# Fitting an antibody to the surface of SdhE

The binder covered a largely helical surface of the bacterial FAD assembly factor SdhE, where a tyrosine and histidines lay among many positively charged side chains. The binder was an antibody Fv, and each variant was built from, and compared with, the best design so far, called the template. All structures here were computer models, and all binding outcomes were predicted from them rather than measured.

Target sequence: MRRYILGAHANIEKDRGLDDRRKRLLYRANHCGMKENDVLLGRFAHARLPELSEGEVDLFENIMNHSDNDLYNWLTGREPTPDFVDSPVLRQIKEFNEKS

Starting binder: VH: EVQLVQSGAEVKKPGSSVKVSCKASGYTFSSYNISWVRQAPGQGLEWMGEITPSLDTTYYAQKFQGRVTITADESTSTAYMELSSLRSEDTAVYYCARLPRGEGGYLDYWGQGTLVTVSS VL: NFMLTQPHSVSESPGKTVTISCTRSSGSITSNNVQWYQQRPGSAPTTVIYRNSNRPSGVPDRFSGSIDSSSNSASLTISGLKTEDEADYYCQSVDLDSPSVVFGGGTKLTVL

Modelled complex:
Amino acid sequence: MRRYILGAHANIEKDRGLDDRRKRLLYRANHCGMKENDVLLGRFAHARLPELSEGEVDLFENIMNHSDNDLYNWLTGREPTPDFVDSPVLRQIKEFNEKS
Amino acid sequence: EVQLVQSGAEVKKPGSSVKVSCKASGYTFSSYNISWVRQAPGQGLEWMGEITPSLDTTYYAQKFQGRVTITADESTSTAYMELSSLRSEDTAVYYCARLPRGEGGYLDYWGQGTLVTVSS
Amino acid sequence: NFMLTQPHSVSESPGKTVTISCTRSSGSITSNNVQWYQQRPGSAPTTVIYRNSNRPSGVPDRFSGSIDSSSNSASLTISGLKTEDEADYYCQSVDLDSPSVVFGGGTKLTVL
Repeated sequence: MRRYILGAHANIEKDRGLDDRRKRLLYRANHCGMKENDVLLGRFAHARLPELSEGEVDLFENIMNHSDNDLYNWLTGREPTPDFVDSPVLRQIKEFNEKS
Repeated sequence: EVQLVQSGAEVKKPGSSVKVSCKASGYTFSSYNISWVRQAPGQGLEWMGEITPSLDTTYYAQKFQGRVTITADESTSTAYMELSSLRSEDTAVYYCARLPRGEGGYLDYWGQGTLVTVSS
Repeated sequence: NFMLTQPHSVSESPGKTVTISCTRSSGSITSNNVQWYQQRPGSAPTTVIYRNSNRPSGVPDRFSGSIDSSSNSASLTISGLKTEDEADYYCQSVDLDSPSVVFGGGTKLTVL
């Protein structure tokens, strides 16, 4: 049962929508400046952000704070991932892209 | 060929609503975002909002929050923008534009524009 | 939230070079990519520069884009001006925090 307020959509249930934080992370992934990272981060964000735990979203946000070039080099294996960057979510991103 | 074809011009009274359509062809609709941008006569471009169709996820400019609704229908490859509580300053050409994900927020293809005139 | 400021108008003679500036009000111009759009009268905008300096297919190489971090600005440079270049030009970037797409106010280029 859906309840609508006539002339306003503020209360409409976004039953498949992301919360505001996850929407921002998806926006960042979609608007980043390196096309290769659209494949590596954007596809992951699109597929997995709705289902990540809050702790995993924290880790994803930290990953997104690194430079596009560093992320590309780490996620593709062109450079080893530093210990302080490595995380369960970074590994999920690598695995997601390896299953293509 | 990528194309975005918008619905025709509309004349509206203050206080009413308008819904502009944007039919996409020539690409996989669910793989791109659709952005809505308007331009009042003699004025610059103003971003209104954006949708990620495959997730039904929307983003709205703060100025339009509460008045604009952006939707998409994947089965017809069509995006929609509805603006409610129209005022004379909403008279503008309304554009849809395609956003390739991860390319820095660049709008690569634009619809032809839809003139919406709000007058008593 | 930031703004992008452009001159209202610029003019120059055919064959000459013009530069249109786009200055970011807060935060660094280098934080997000800058795009440039051309809009001829009565037409939809078209992209002439994306991701700071790339040209889409079909855009002549006399159009170039650049970033100057010291003035916190982007620039569109059009060399070898032609009368067909007479148009409005808009810079655009993204505010990842709002989030939102941000356009400059637009610059009318007159080719005299």

Binder residues carry the prefix H: (heavy chain) or L: (light chain) and are numbered sequentially along each chain. Unprefixed residues, such as the histidine H31, belong to the target.

## Around Y27 and the adjoining loop

The first variant combined H:E50→D with H:T52→S. H:E50 had hydrogen-bonded to H31, while H:T52 had only grazed L26, N30 and H46. The predicted outcome was no real change in binding, so the starting design remained the template. The shorter aspartate lost the bond to H31 and the serine merely brushed H46, but a new hydrogen bond from the H:G104 backbone to D38 may have compensated.

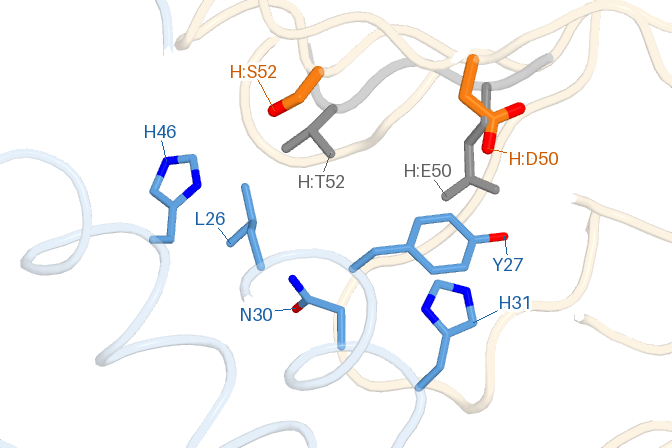
H:E50→D and H:T52→S near L26, Y27, N30, H31 and H46, with old side chains gray, new ones orange and target residues blue. In every panel, a dashed line is a polar contact in that particular model; some don't hold up in repeat predictions, and the text doesn't count them.

H:G105→R and L:D95→T replaced residues in faint contact with H31 and Y27, respectively. The model indicated greatly impaired binding. It could not place the variant reliably, so no contacts explained the loss, although arginine may have been a poor match for this basic surface.

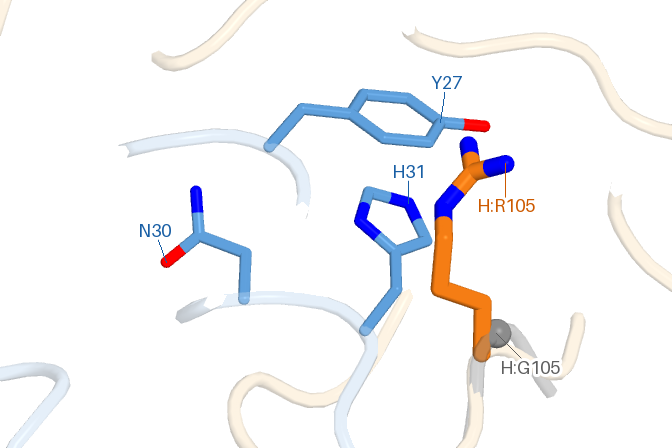
H:G105→R laid onto the template's pose, beside Y27, N30 and H31.

H:R101→K and L:L96→Y altered an arginine resting on N30 and a leucine lying against Y27 and R28. Together they decreased the binder's predicted affinity. The binding geometry was uncertain, leaving open whether the lysine, the bulkier tyrosine or both were responsible.

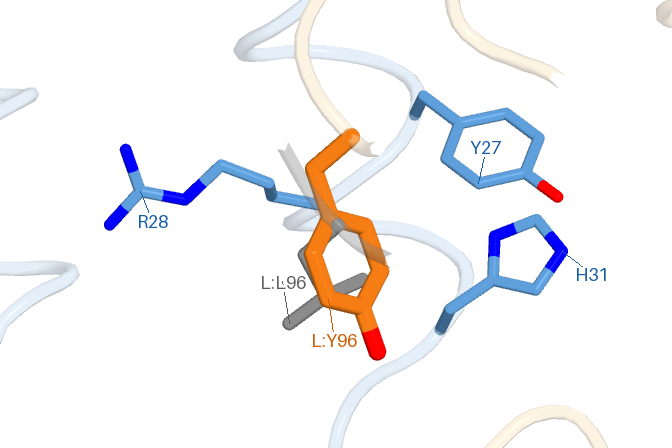
L:L96→Y with Y27, R28 and H31.

H:G105→S changed the glycine beside H31, and L:V94→R changed a valine packed against Y27 and H31. This variant was expected to bind far less tightly than the template. No dependable pose emerged, but a long, charged side chain plausibly fitted badly where the compact valine had met aromatic rings.

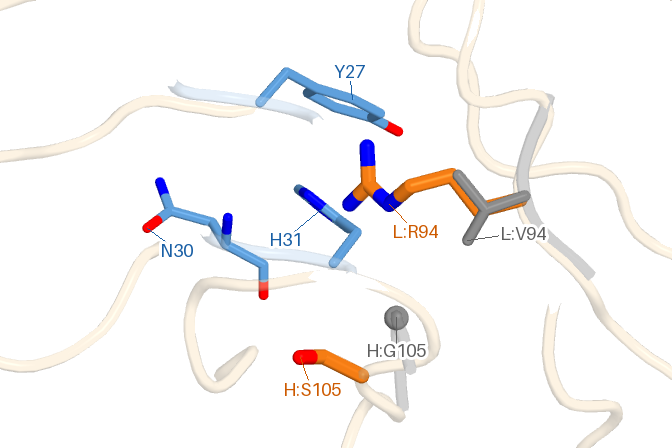
L:V94→R and H:G105→S laid onto the template's pose, with Y27, N30 and H31.

Next came L:R51→E, at an arginine that skimmed G33 and K35, and L:L96→I, at the leucine on Y27 and R28. Binding dropped, according to the model. Without a trustworthy structure, the contacts offered no explanation, and the charge reversal could not be separated from the change in branching.

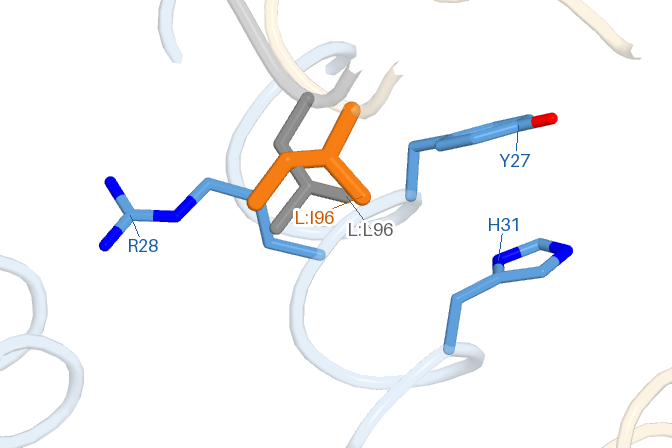
L:L96→I beside Y27, R28 and H31.

H:G105→M and L:V101→S replaced residues that had scarcely reached H31 and Y27, respectively. Relative to the template, computed affinity was raised, and both mutations were carried forward. The binder shifted its pose, and the methionine settled against N30 and H31, while the serine stayed at the fringe of Y27. A flexible, uncharged side chain probably filled space that glycine had left empty, though the serine may also have contributed.

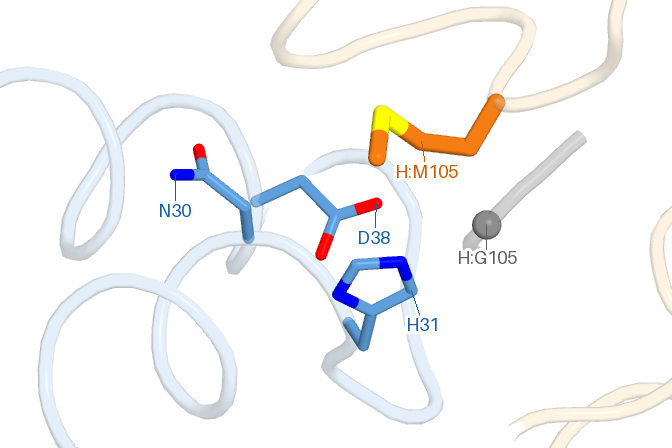
H:G105→M with N30, H31 and D38, the earlier binder laid onto the new pose.

## The stretch from C32 to D38 and its flanks

In this template, L:N33 hydrogen-bonded to the backbone of C32, and L:P99 lay against Y27. The predicted outcome of L:N33→Y with L:P99→M was a large loss of binding. The variant had no reliable pose to inspect. Removing the asparagine's amide or the proline's restraint on its loop could each have been costly.

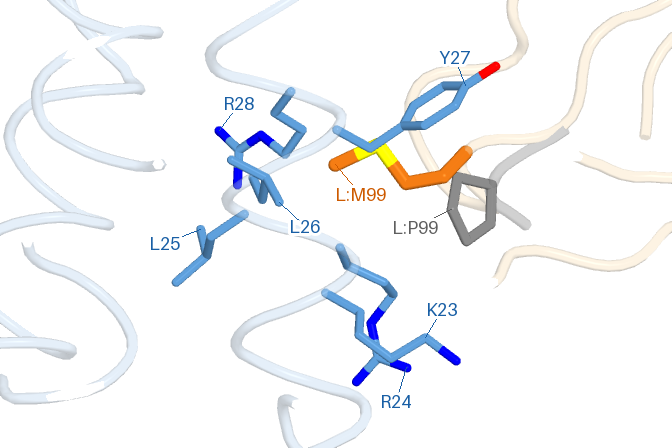
L:P99→M laid onto the template's pose, alongside target residues K23 to R28.

H:L55→T changed a leucine packed against H46. Its partner, L:R51→Y, changed an arginine that now lay along M34 and K35 and formed a salt bridge with D38. Modelling gave severely impaired binding. The new contacts could not be established, but tyrosine cannot form that salt bridge and threonine offers less nonpolar surface than leucine, so either might have mattered.

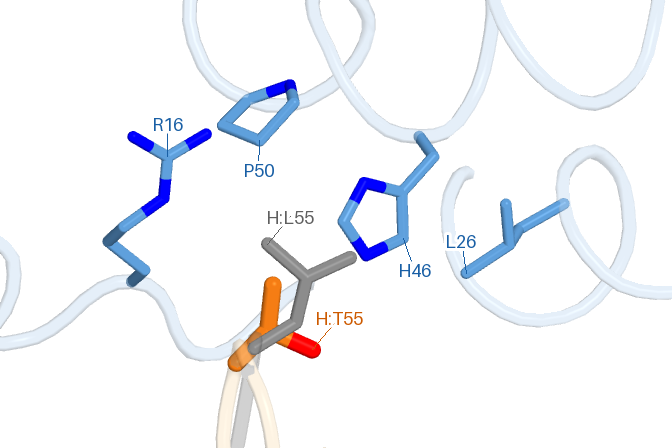
H:L55→T laid onto the template's pose, with R16, L26, H46 and P50.

L:R51→D replaced the same bridging arginine, while L:S101→M replaced the serine at the edge of Y27. The pair sharply decreased the binder's computed affinity. The aspartate only brushed K35, and the methionine gained no packing on Y27. Beyond the salt bridge, the hydrogen bonds from L:N33 to C32 and from the L:S100 backbone to Y27 also disappeared, suggesting a wider disturbance of the light chain's fit.

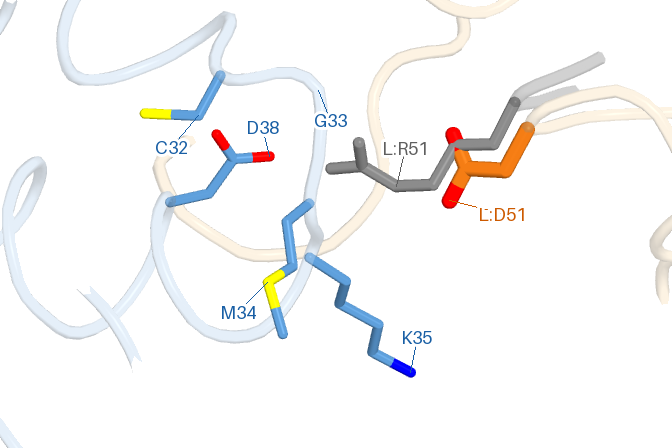
L:R51→D with C32, G33, M34, K35 and D38.

## The helical surface around K23, R43 and H46

H:S54→Y and H:G102→H replaced a serine hydrogen-bonded to H46 and a glycine lightly touching N30 and D38. The variant was predicted to bind less tightly than the template. The tyrosine leaned on H46, the histidine on R43 and H:R101 on N30, but the serine's hydrogen bond was gone, as was that between L:N33 and C32. The added packing apparently did not repay those polar losses.

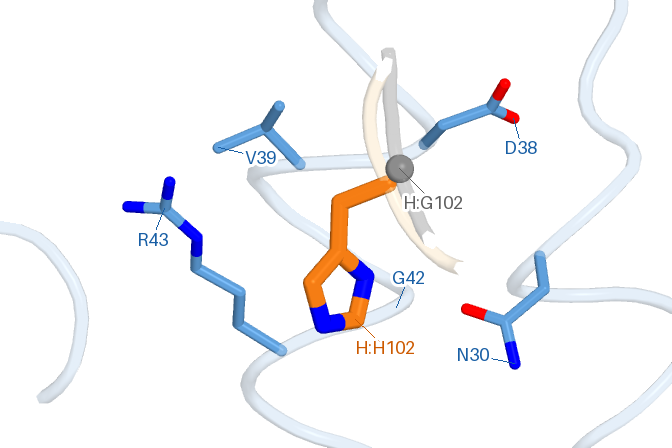
H:G102→H among N30, D38, V39, G42 and R43.

H:T57→W, at a threonine resting on K23, was tried with H:G102→D, at the glycine near N30 and D38. Modelled binding rose greatly, and this variant became the template. In a shifted pose, the tryptophan spread across R22, K23, L26 and P50, while the aspartate met V39 and formed a salt bridge with R43. H:L55 also reached P50, although the H:T58 backbone lost its hydrogen bond to K23. Both charge pairing and broader burial of nonpolar surface were plausible sources of the gain.

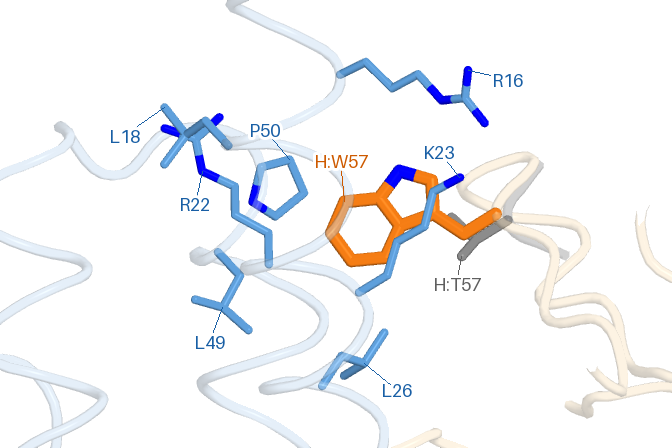
H:T57→W with R16, L18, R22, K23, L26, L49 and P50.

## Between the central loop and H46

L:N33→W and L:S101→I changed the asparagine bonded to the C32 backbone and a serine whose own backbone now hydrogen-bonded to Y27. Against the new template, predicted affinity was much lowered. The tryptophan covered G33 and M34, but both hydrogen bonds vanished, along with that from the L:S100 backbone to Y27. As with methionine earlier, a larger nonpolar residue at L:101 may have displaced the neighbouring backbone.

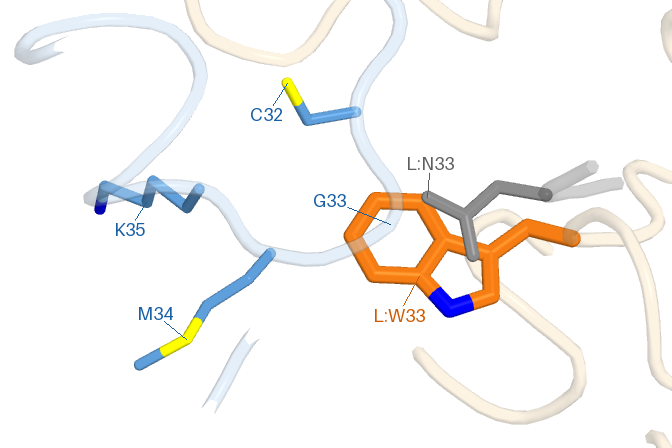
L:N33→W beside C32, G33, M34 and K35.

H:R101→K and H:D102→G altered an arginine now lying against H46 and the aspartate engaging V39 and R43. The computed outcome was a large loss of binding. No credible pose was found. Glycine could not have kept the salt bridge, which made its removal a likely cause, but H:R101→K had also appeared in an earlier losing variant.

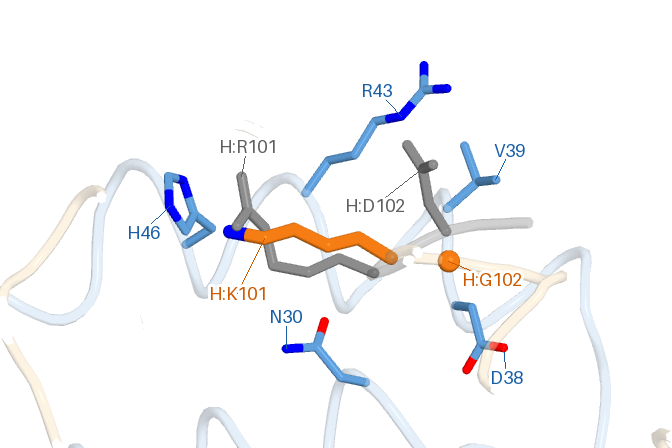
H:R101→K and H:D102→G laid onto the template's pose, with N30, D38, V39, R43 and H46.

H:T52→L changed a threonine just within reach of L26 and H46, and H:R101→T changed the arginine on H46. The model reported impaired binding. The leucine packed against H46, whereas the new threonine left it and only grazed N30 and D38. The arginine's reach may have been worth more than the leucine's added contact.

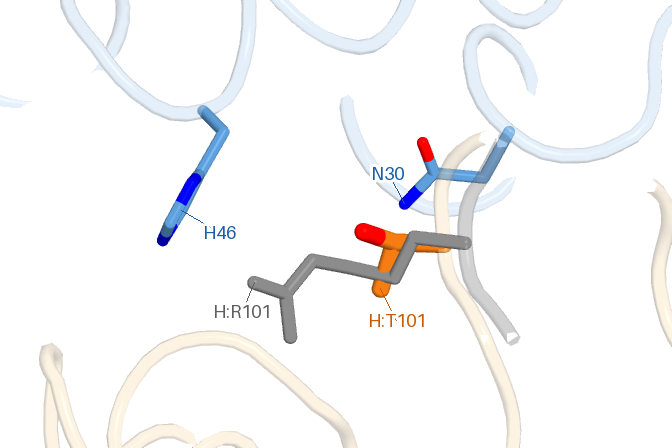
H:R101→T with N30 and H46.

H:R101→N again replaced the arginine on H46, while L:R51→E replaced the one lying on K35 and paired with D38. These mutations greatly decreased the binder's expected affinity. The asparagine made only glancing contact with V39 and R43. The glutamate stayed against K35 and hydrogen-bonded to its backbone, but brought negative charge close to D38. That repulsion, with lost packing on H46 and between L:L96 and H31, probably outweighed new contacts elsewhere with K23, R24 and D38.

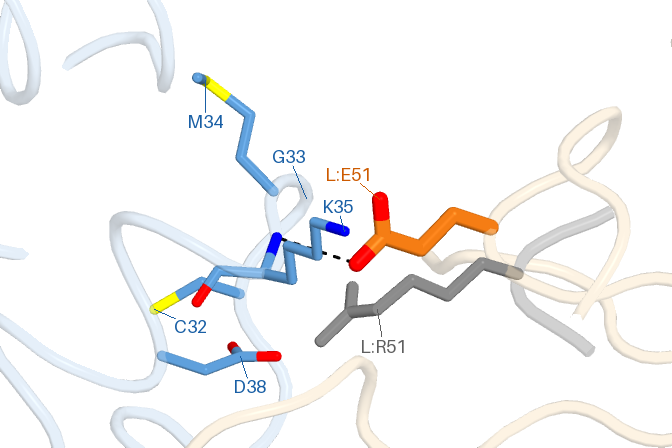
L:R51→E with C32, G33, M34, K35 and D38.

## The patch formed by L18, K23 and L26

H:T52→I and H:W57→V replaced the threonine skimming L26 and H46 and the tryptophan spanning R22, K23, L26 and P50. Relative to the template, predicted affinity was raised, and both mutations were kept. The isoleucine packed against L26 and the valine against L18 and K23. H:L55 lost its packing on P50, but the H:T58 backbone regained its hydrogen bond to K23. Compact, branched side chains may have covered this patch while letting the backbone sit closer.

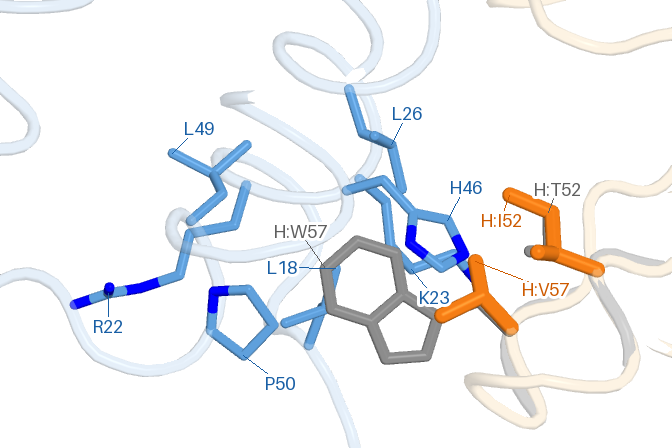
H:W57→V and H:T52→I with L18, R22, K23, L26, H46, L49 and P50.

H:V57→D changed the valine on L18 and K23, and L:S100→L changed a serine whose backbone bonded to Y27. This variant was expected to bind much less tightly than the template and was set aside. Its placement was too uncertain to reveal why. Burying a charge beside L18, or crowding the loop at Y27, were both possible penalties.

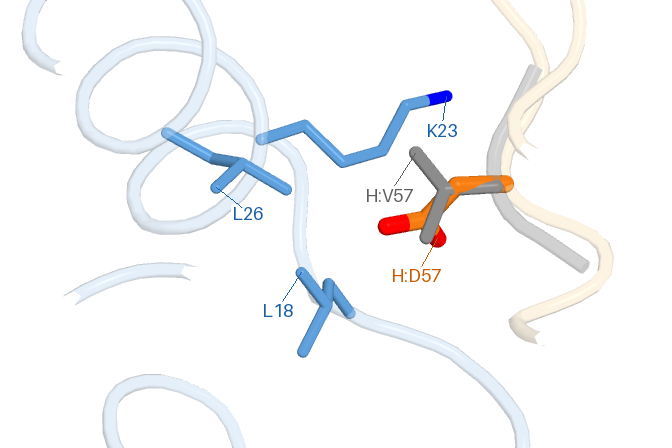
H:V57→D laid onto the template's pose, with L18, K23 and L26.

## The interface as a whole

The best design carried H:T52→I, H:T57→V, H:G102→D, H:G105→M and L:V101→S. It was predicted to bind far better than the starting design, and its interface was modelled with confidence.

Final binder: VH: EVQLVQSGAEVKKPGSSVKVSCKASGYTFSSYNISWVRQAPGQGLEWMGEIIPSLDVTYYAQKFQGRVTITADESTSTAYMELSSLRSEDTAVYYCARLPRDEGMYLDYWGQGTLVTVSS VL: NFMLTQPHSVSESPGKTVTISCTRSSGSITSNNVQWYQQRPGSAPTTVIYRNSNRPSGVPDRFSGSIDSSSNSASLTISGLKTEDEADYYCQSVDLDSPSSVFGGGTKLTVL

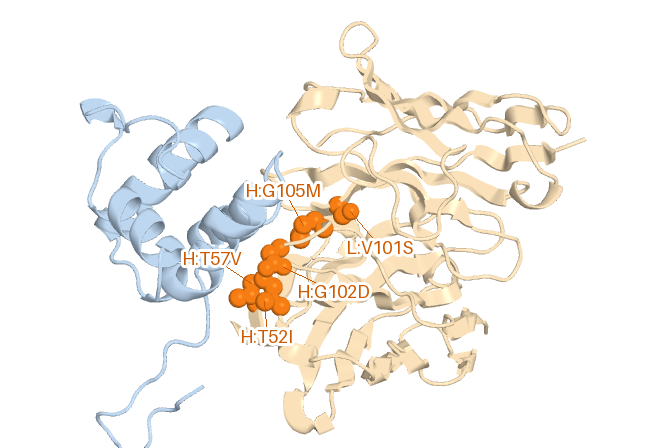
The final complex, with the target pale blue, the binder pale orange and side chains that differ from the start as orange spheres.

Because mutations always came in pairs, each positional preference remained an inference. On the heavy chain, the predictions favored branched nonpolar residues at H:52 and H:57 against L18, K23 and L26, an acidic residue at H:102 facing R43, and methionine at H:105 over N30 and H31. H:S54, H:L55 and H:R101 held H46, while H:Y59 lay across K23 and Y27.

On the light chain, they favored keeping the nonpolar L:V94, L:L96 and L:P99 around Y27, small serines at L:100 and L:101, and asparagine at L:33 to bond with the backbone of C32 and G33. Arginine was preferred at L:51, although in the final model it lay against the like-charged K35 without its salt bridge to D38, so that bridge may not have been its whole value.

The predictions disfavored variants with acidic residues at L:51 or H:57, arginine at L:94 or H:105, large aromatics at L:33, or shorter replacements for H:R101. Overall, they favored close nonpolar packing that preserved backbone hydrogen bonds, with new charge added where an opposite charge on the target could meet it.